Design review of a nanobody against a Bacillota acyl carrier protein

The starting design was a 119-residue nanobody, modelled with all three CDR loops against an acyl carrier protein from Bacillota. All structures and changes in binding described here were computed, not measured.

Target sequence: MEIKEKIREILVNTIEGLKGKNLKYDEQLITTGYIDSYEIIQLMEVFENEFFVKIDIEKISLSNFETIDAMSTLILEMKGESHE

Starting design: QVQLVESGGGLVQPGGSLRLSCAASGFPISFLDGYWVRQAPGKGPEWLSHMDYLTLDTKYTDSVKGRFTISRDNAKNTLYLQMNSLKPDDTAVYYCVAALGRSPPIYYWGQGTQVTVSS

Structure prediction before any mutation:
């Protein structure tokens, strides 16, 4: 479970309002207001650096950032697209 | 860095219609709260309409309710204002405004497009 645990760690360290929270992988983060659109920009930059991916702005939606599960799927898709 | 460019303004007769476009670049419009604001000569800004980026709920000021419709096309990364039953009092510069985040929001403004309603 390395990727989802790494995402959880990034969230609680990057997003001030999530510091110290014990996030479930299916917990809704956008609908609840836990993260906003500015914080999504911050997360995209951190994910690109930490996972060595390029997040394609034309292929993202709010649902990609709704849960840790969804973010894991997005990152895995971006890794597949960066392959030859 | 979000950039907004309005288009679609012009001269129109009373009772006519126009559709304003606001092309966004630098970030998906679907992640931004959208607004239309107008400023008539010698008057302060009037915030006409709002679209919530999460819920897609829309709001309108009383002066345009029922006549104006805010909408969004994510594929074109564009926000719209459909303006029907235009009146001379609608003459103003119309601005597209987008908000990034909510604590606090960062507002981005377009350059504005002139709408003139006259016989």
């Amino acid at each position: 479970m390395e990727i989802k645990e790494k995402i959880r760690e990034i969230l609680v360290n990057t997003i001030e309002g999530l510091k110290g929270k014990n996030l479930k992988y299916d917990e809704q983060l956008i609908t609840t207001g836990y993260i906003d659109s500015y914080e999504i920009i911050q997360l995209m930059e951190v994910f690109e650096n930490e996972f060595f991916v390029k997040i394609d702005i034309e292929k993202i939606s709010l649902s990609n950032f709704e849960t840790i599960d969804a973010m894991s799927t997005l990152i895995l898709e971006m890794k597949g697209e960066s392959h030859e | 860095q979000v950039q907004l460019v309005e288009s679609g303004g012009g001269l129109v007769q009373p009772g006519g219609s126009l559709r304003l476009s606001c092309a966004a670049s630098g970030f998906p419009i679907s992640f931004l709260d959208g607004y239309w604001v107008r400023q008539a000569p010698g008057k302060g800004p009037e915030w006409l309409s709002h679209m919530d980026y999460l819920t897609l709920d829309t709001k309108y000021t009383d002066s345009v309710k029922g006549r104006f419709t805010i909408s969004r096309d994510n594929a074109k990364n564009t926000l719209y204002l459909q303006m029907n039953s235009l009146k001379p009092d609608d003459t103003a510069v119309y601005y597209c405004v987008a908000a990034l985040g909510r604590s606090p929001p960062i507002y981005y403004w377009g350059q504005g497009t002139q709408v003139t309603v006259s016989s």

Numbering is sequential along each chain, not by an antibody scheme, and residues are the binder's unless assigned to the target. In CDR1, Phe27, Pro28 and Phe31 covered a largely hydrophobic patch. In CDR2, Tyr53 met target Ser37 and Leu62, and Leu54 met target Ile30. CDR3 lay along target Asp36, Ser37, Tyr38 and Ile41, where a loop enters a helix. Each design was made from and compared with the best design so far, and edits were kept only where stated.

1. G26D, F31L and A99L changed a glycine grazing target Ile57, a phenylalanine packed against target Ser37, Ile40, Ile60, Ser61 and Leu62, and an alanine without steady contact. The predicted outcome was a large decline in binding. No reliable pose emerged. Leucine may have filled the ring's space poorly, though the other edits could share the blame.

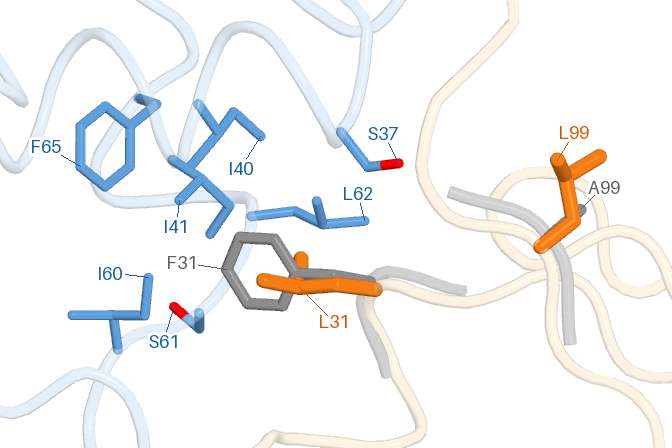
F31L and A99L are shown with target Ser37, Ile40 and Leu62, with old side chains gray, new ones orange and target residues blue. Throughout, dashed lines are the polar contacts of just the one model drawn; some don't hold up in repeat predictions, and the text doesn't count them.

2. S30I and L100D replaced a serine brushing target Leu62 and a leucine resting on target Ser37, Tyr38 and Ile41. The binder was predicted to hold the target far less firmly. It could not be placed with confidence, plausibly because a carboxylate is costly to bury against nonpolar side chains.

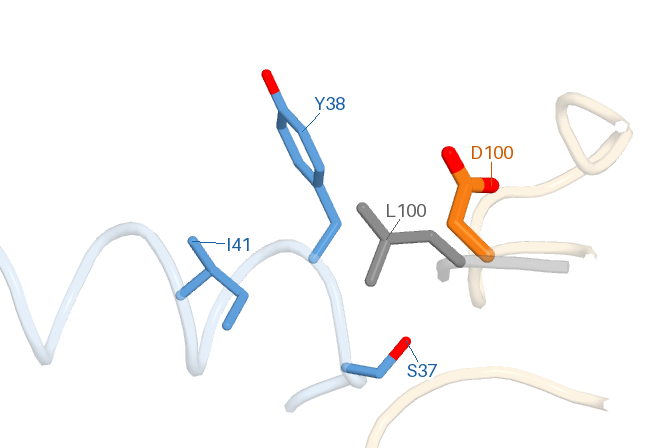
L100D is shown with target Ser37, Tyr38 and Ile41.

3. F27L, S30R, L100E and S103G altered those same two positions, plus a ring on target Ile41 and Ile57 and a serine just reaching target Asp36. The modelled interface became much weaker. Its geometry was uncertain, and an acid at position 100 was again a suspect.

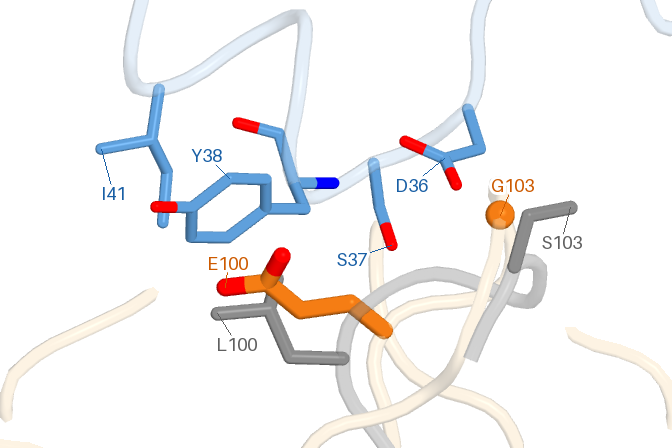
L100E and S103G are overlaid on the earlier pose beside target Asp36, Tyr38 and Ile41.

4. G26S, L32F and S103R changed peripheral residues: Gly26 and Ser103 skimmed target Ile57 and Asp36, respectively, and Leu32 had no steady contact. The computed verdict was strongly stabilizing, and all three edits were kept. Arg103 formed salt bridges with target Asp36 and Glu39 and hydrogen-bonded to the backbone of target Gly33. Ser26 and Phe32 gained no contacts, so charge pairing was the likeliest cause, though it was not isolated.

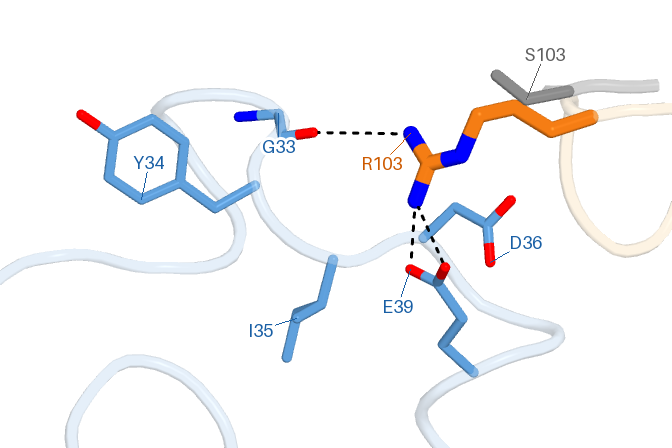
S103R is shown with target Gly33, Asp36 and Glu39.

5. F31L, Y53H, L100Y and R103W replaced two hydrophobic packing residues, the salt-bridging arginine and a tyrosine hydrogen-bonded to the backbone of target Ser37. Relative to the best design so far, they greatly weakened the predicted association. No dependable pose remained, perhaps because shape and charge complementarity suffered together.

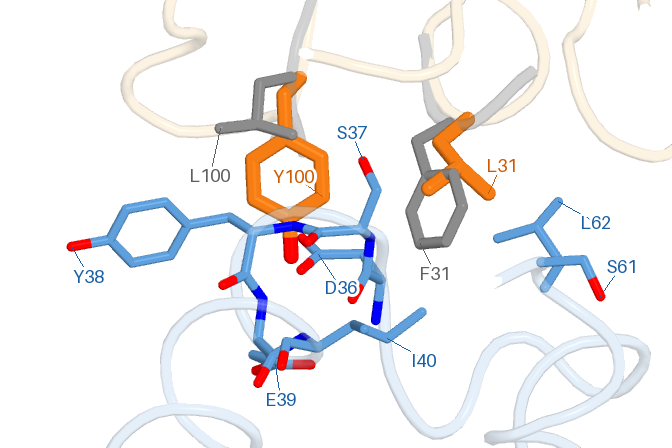
F31L and L100Y are overlaid on the earlier pose beside target Ser37, Tyr38 and Leu62.

6. F31A, L54M, L100I and R102N changed the same two packing residues, the leucine on target Ile30 and an arginine whose backbone bonded to target Asp36. The outcome was a steep decline in predicted binding. The binder's position was unresolved. Reducing Phe31 to alanine probably left a hydrophobic gap.

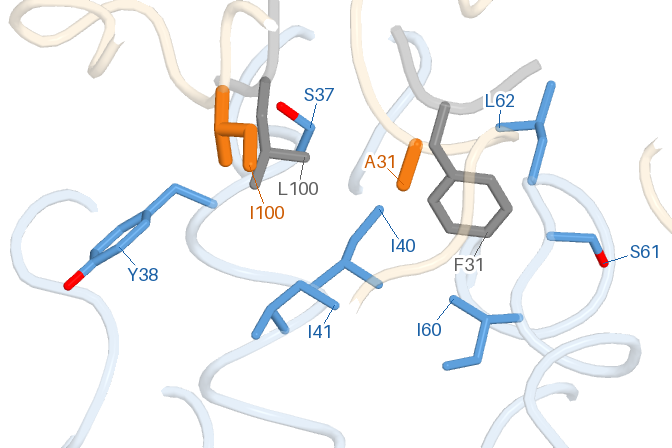
F31A and L100I are shown with target Tyr38, Ile40 and Leu62.

7. Y53F and G101R altered two residues hydrogen-bonded to target Ser37. The binder was expected to hold far less firmly. Phe53 kept its packing but, lacking the hydroxyl, lost its hydrogen bond. Arg101 kept its backbone bond, while Arg102 gained packing on target Tyr38 and lost its bond to target Asp36. Arg103 lost its links to target Gly33 and Glu39, suggesting that bulk at position 101 disturbed the loop.

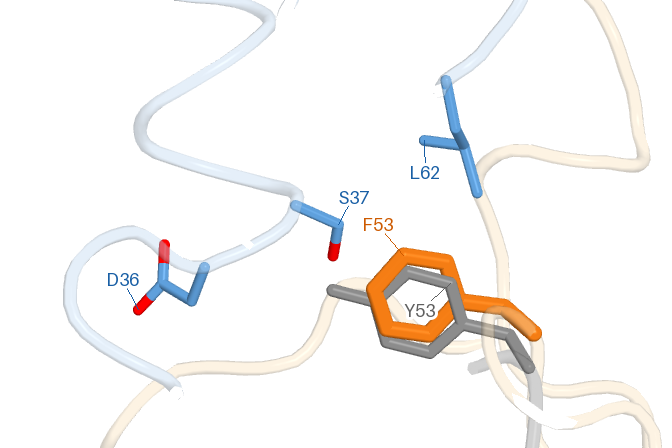
Y53F is shown with target Asp36, Ser37 and Leu62.

8. F31Q, Y53V and G101L replaced hydrogen-bonding partners of target Ser37 in every CDR. The predicted verdict was strongly destabilizing. No trustworthy pose was found, and the loss of both aromatic rings may have removed too much packing.

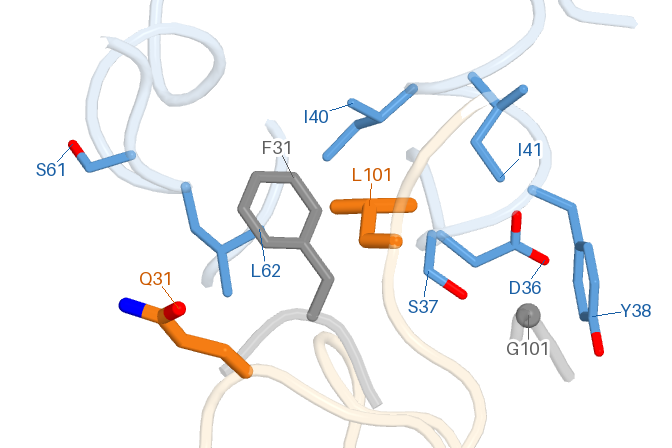
F31Q and G101L are shown with target Asp36, Ser37 and Ile40.

9. P28R and F31D replaced a proline lightly touching target Ile57 and Ile60, and the ring against target Ile40 and Leu62. They sharply weakened the computed association. The binder had no settled placement, probably because charges suited this nonpolar patch poorly.

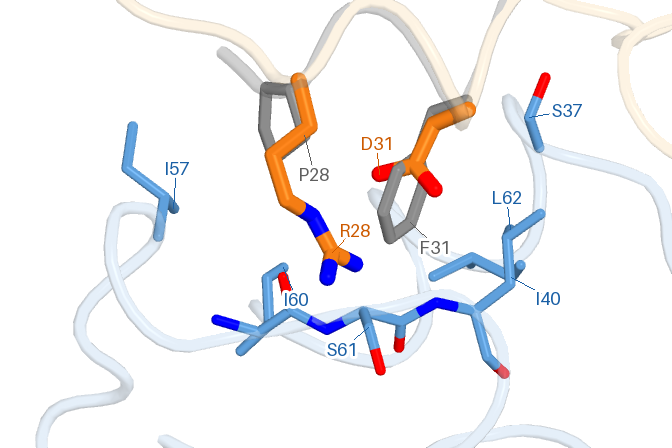
F31D and P28R are overlaid on the earlier pose beside target Ile40, Ile57 and Ile60.

10. F31M, Y53N and L54I changed both rings on target Ser37 and Leu62, and the leucine on target Ile30. The result was a large decline in modelled binding. Met31 reached target Ile41 but lost target Ser61 and Leu62. Asn53 lost the hydrogen bond and only grazed target Leu62, while Ile54 kept its contact. Poorer coverage of target Leu62 likely contributed.

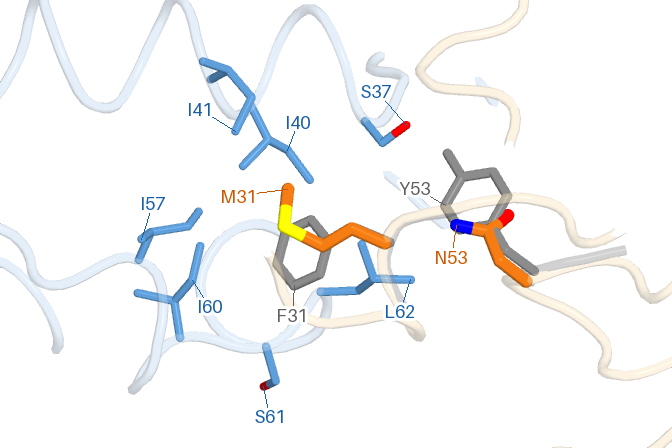
F31M and Y53N are shown with target Ser37, Ile41 and Leu62.

11. S30M, F31L, G101F and R103M changed two CDR1 residues by target Leu62, the glycine bonded to target Ser37 and the salt-bridging arginine. The predicted hold was much looser. The pose shifted, and Met30 packed against target Ile60, Ser61 and Leu62, which Leu31 no longer covered. Phe101 and Met103 had no steady contacts, Phe27 left target Ile57, and Arg102 lost its backbone bond. The new packing apparently could not offset these losses.

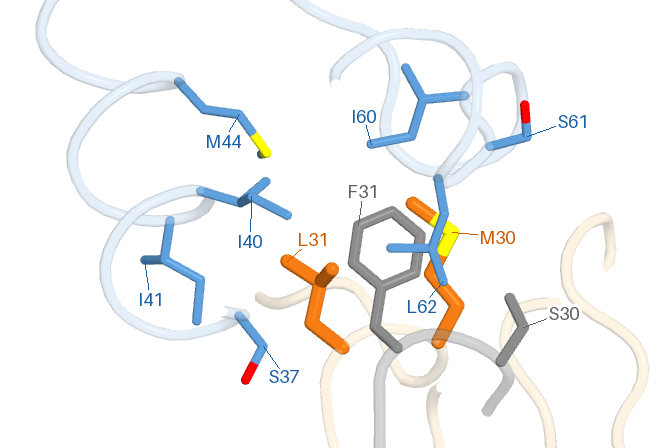
F31L and S30M are shown with target Ile60, Ser61 and Leu62.

12. S30I, L54T and R103D replaced the serine near target Leu62, the leucine on target Ile30 and the arginine paired with target Asp36 and Glu39. The computed interface became far weaker. Ile30 of the binder met target Ser61, which Phe31 lost, and Thr54 kept its packing. Asp103 made no steady contact, probably being repelled by the target's acids.

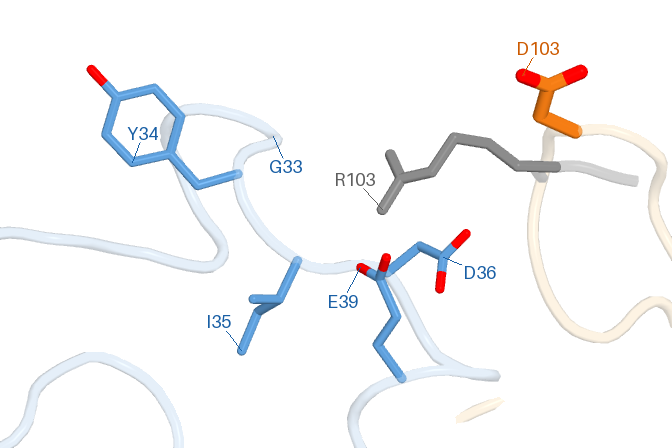
R103D is shown with target Gly33, Asp36 and Glu39.

13. S26Y, F27L, S30D and L54V changed serines skimming target Ile57 and Leu62, the ring on target Ile41 and Ile57, and the leucine on target Ile30. The predicted verdict was stabilizing, and all four edits were carried forward. Asp30 packed against target Ser61 and Leu62 and hydrogen-bonded to the latter's backbone. Leu27 lost target Ile57, Pro28 gained target Ile60, and Phe31 traded target Ile60 for Ile41. Contacts at positions 26 and 54 were unchanged, and no single edit could be credited.

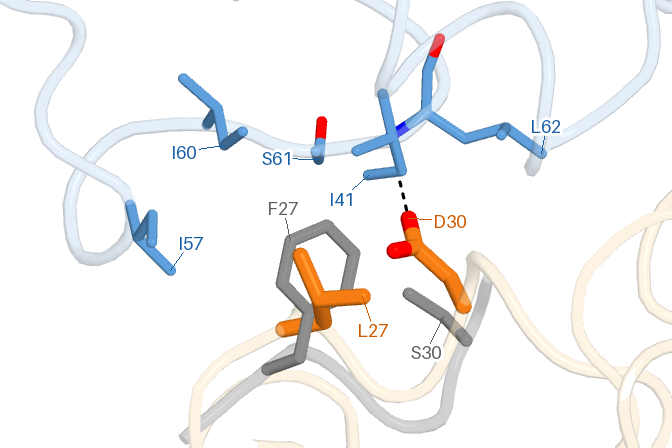
F27L and S30D are shown with target Ile41, Ile57 and Leu62.

14. L27Q, D30E, F31Y and R103Y replaced the leucine on target Ile41, the aspartate bonded to target Leu62, the central ring and the partner of target Glu39. They greatly weakened the predicted association. No clear pose resulted. A buried hydroxyl at position 31 and the lost positive charge were both plausible causes.

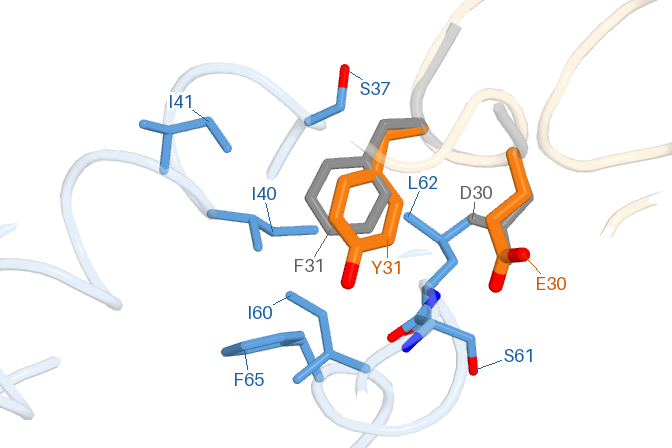
F31Y and D30E are overlaid on the earlier pose beside target Ile40, Leu62 and Phe65.

15. L27F and D30S returned the leucine on target Ile41 and the aspartate on target Ser61 and Leu62 to their starting identities. The outcome was an improvement in predicted binding, and both edits were kept. Phe27 spanned target Ile41, Met44 and Ile57, while Ser30 gave up the hydrogen bond. Phe31 left target Ile41 and regained target Ile60 from Pro28. Broader aromatic packing may have outweighed the lost bond. The result also pointed to S26Y, L54V or both as the source of design 13's gain, though their contacts did not explain it.

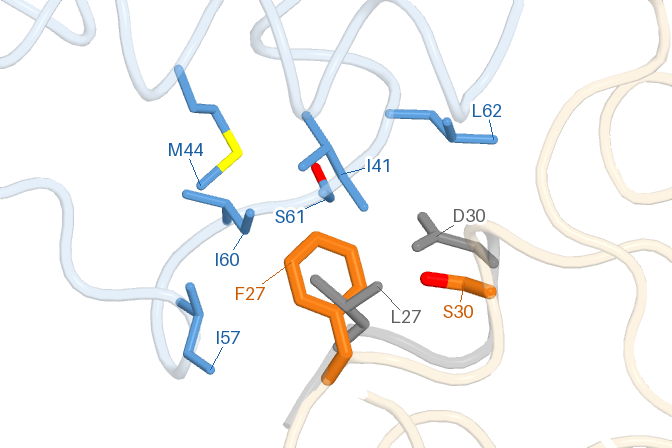
L27F and D30S are shown with target Ile41, Met44, Ile57 and Leu62.

16. F31N, L100N and G101A replaced the central ring, which now also reached target Phe65, the leucine on target Tyr38 and Ile41, and the glycine bonded to target Ser37. The binder was predicted to hold much less firmly. It lacked a reliable pose, and the amides were probably poor substitutes for hydrophobic packing.

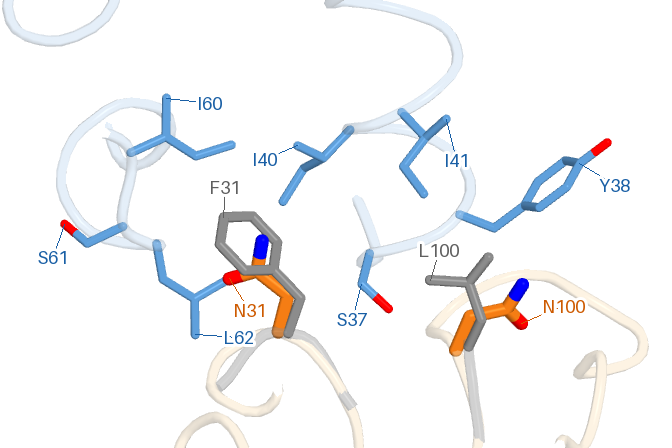
F31N and L100N are overlaid on the earlier pose beside target Tyr38, Ile40 and Ile41.

17. P28V, F31K and I106L changed the proline brushing target Ile57 and Ile60, the central ring and an isoleucine on target Tyr38. The modelled interface became far weaker. Its arrangement was uncertain, with lysine's charge in the hydrophobic patch the likeliest cause.

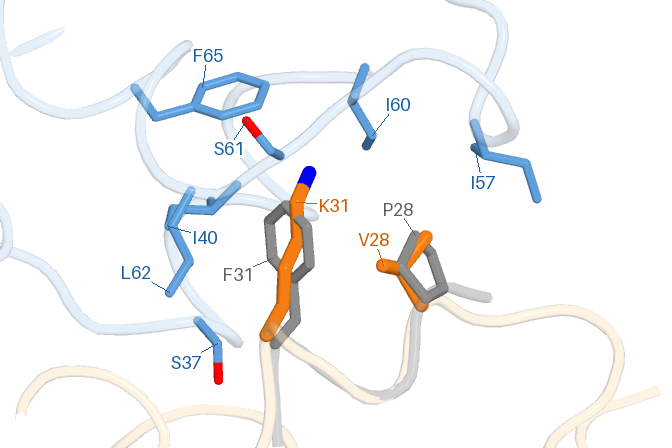
F31K and P28V are overlaid on the earlier pose beside target Ile57, Ile60 and Phe65.

18. Y53D and G101D replaced two hydrogen-bonding partners of target Ser37. The computed verdict was strongly destabilizing. No convincing pose emerged, possibly because the tyrosine was lost and negative charge was added near target Asp36.

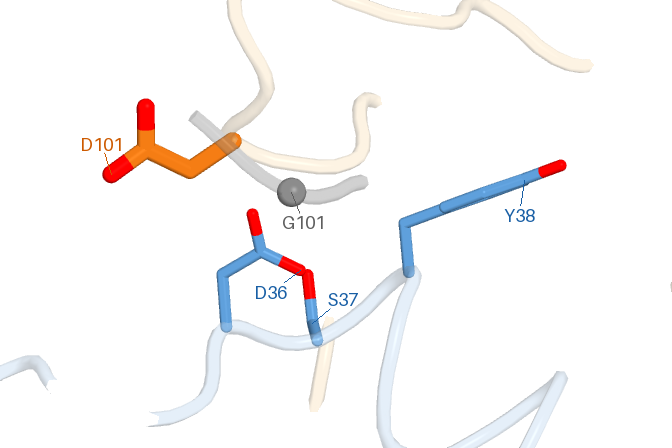
G101D is shown with target Asp36, Ser37 and Tyr38.

Design 15 was the best overall and was predicted to bind far better than the start, from which it differed by G26Y, L32F, L54V and S103R.

Final design: QVQLVESGGGLVQPGGSLRLSCAASYFPISFFDGYWVRQAPGKGPEWLSHMDYVTLDTKYTDSVKGRFTISRDNAKNTLYLQMNSLKPDDTAVYYCVAALGRRPPIYYWGQGTQVTVSS

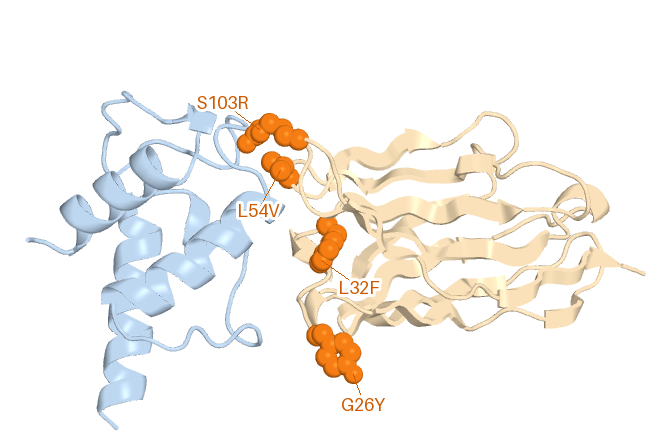
The final complex is shown with the target pale blue, the binder pale orange and side chains that differ from the start as orange spheres.

The predictions favored hydrophobic packing around a hydrogen-bonded target Ser37, with a positive charge alongside. Phe31 covered target Ile40, Ile60, Leu62 and Phe65, and Phe27 covered target Ile41, Met44 and Ile57. Leu100 and Ile106 supplied aliphatic packing on target Tyr38, and valine sufficed at position 54. Target Ser37 was held by the Tyr53 hydroxyl and the backbones of Phe31 and Gly101. The Arg102 backbone bonded to target Asp36, while Arg103 paired with target Glu39 and bonded to the backbones of target Gly33 and Tyr34.

The predictions disfavored every design that replaced Phe31, Tyr53, Leu100, Gly101 or Arg103, even conservatively, although those edits always came with others and their individual costs remain inferred. They argued most clearly against polar or charged side chains at positions 31 and 100, added bulk at 101, and loss of the positive charge at 103.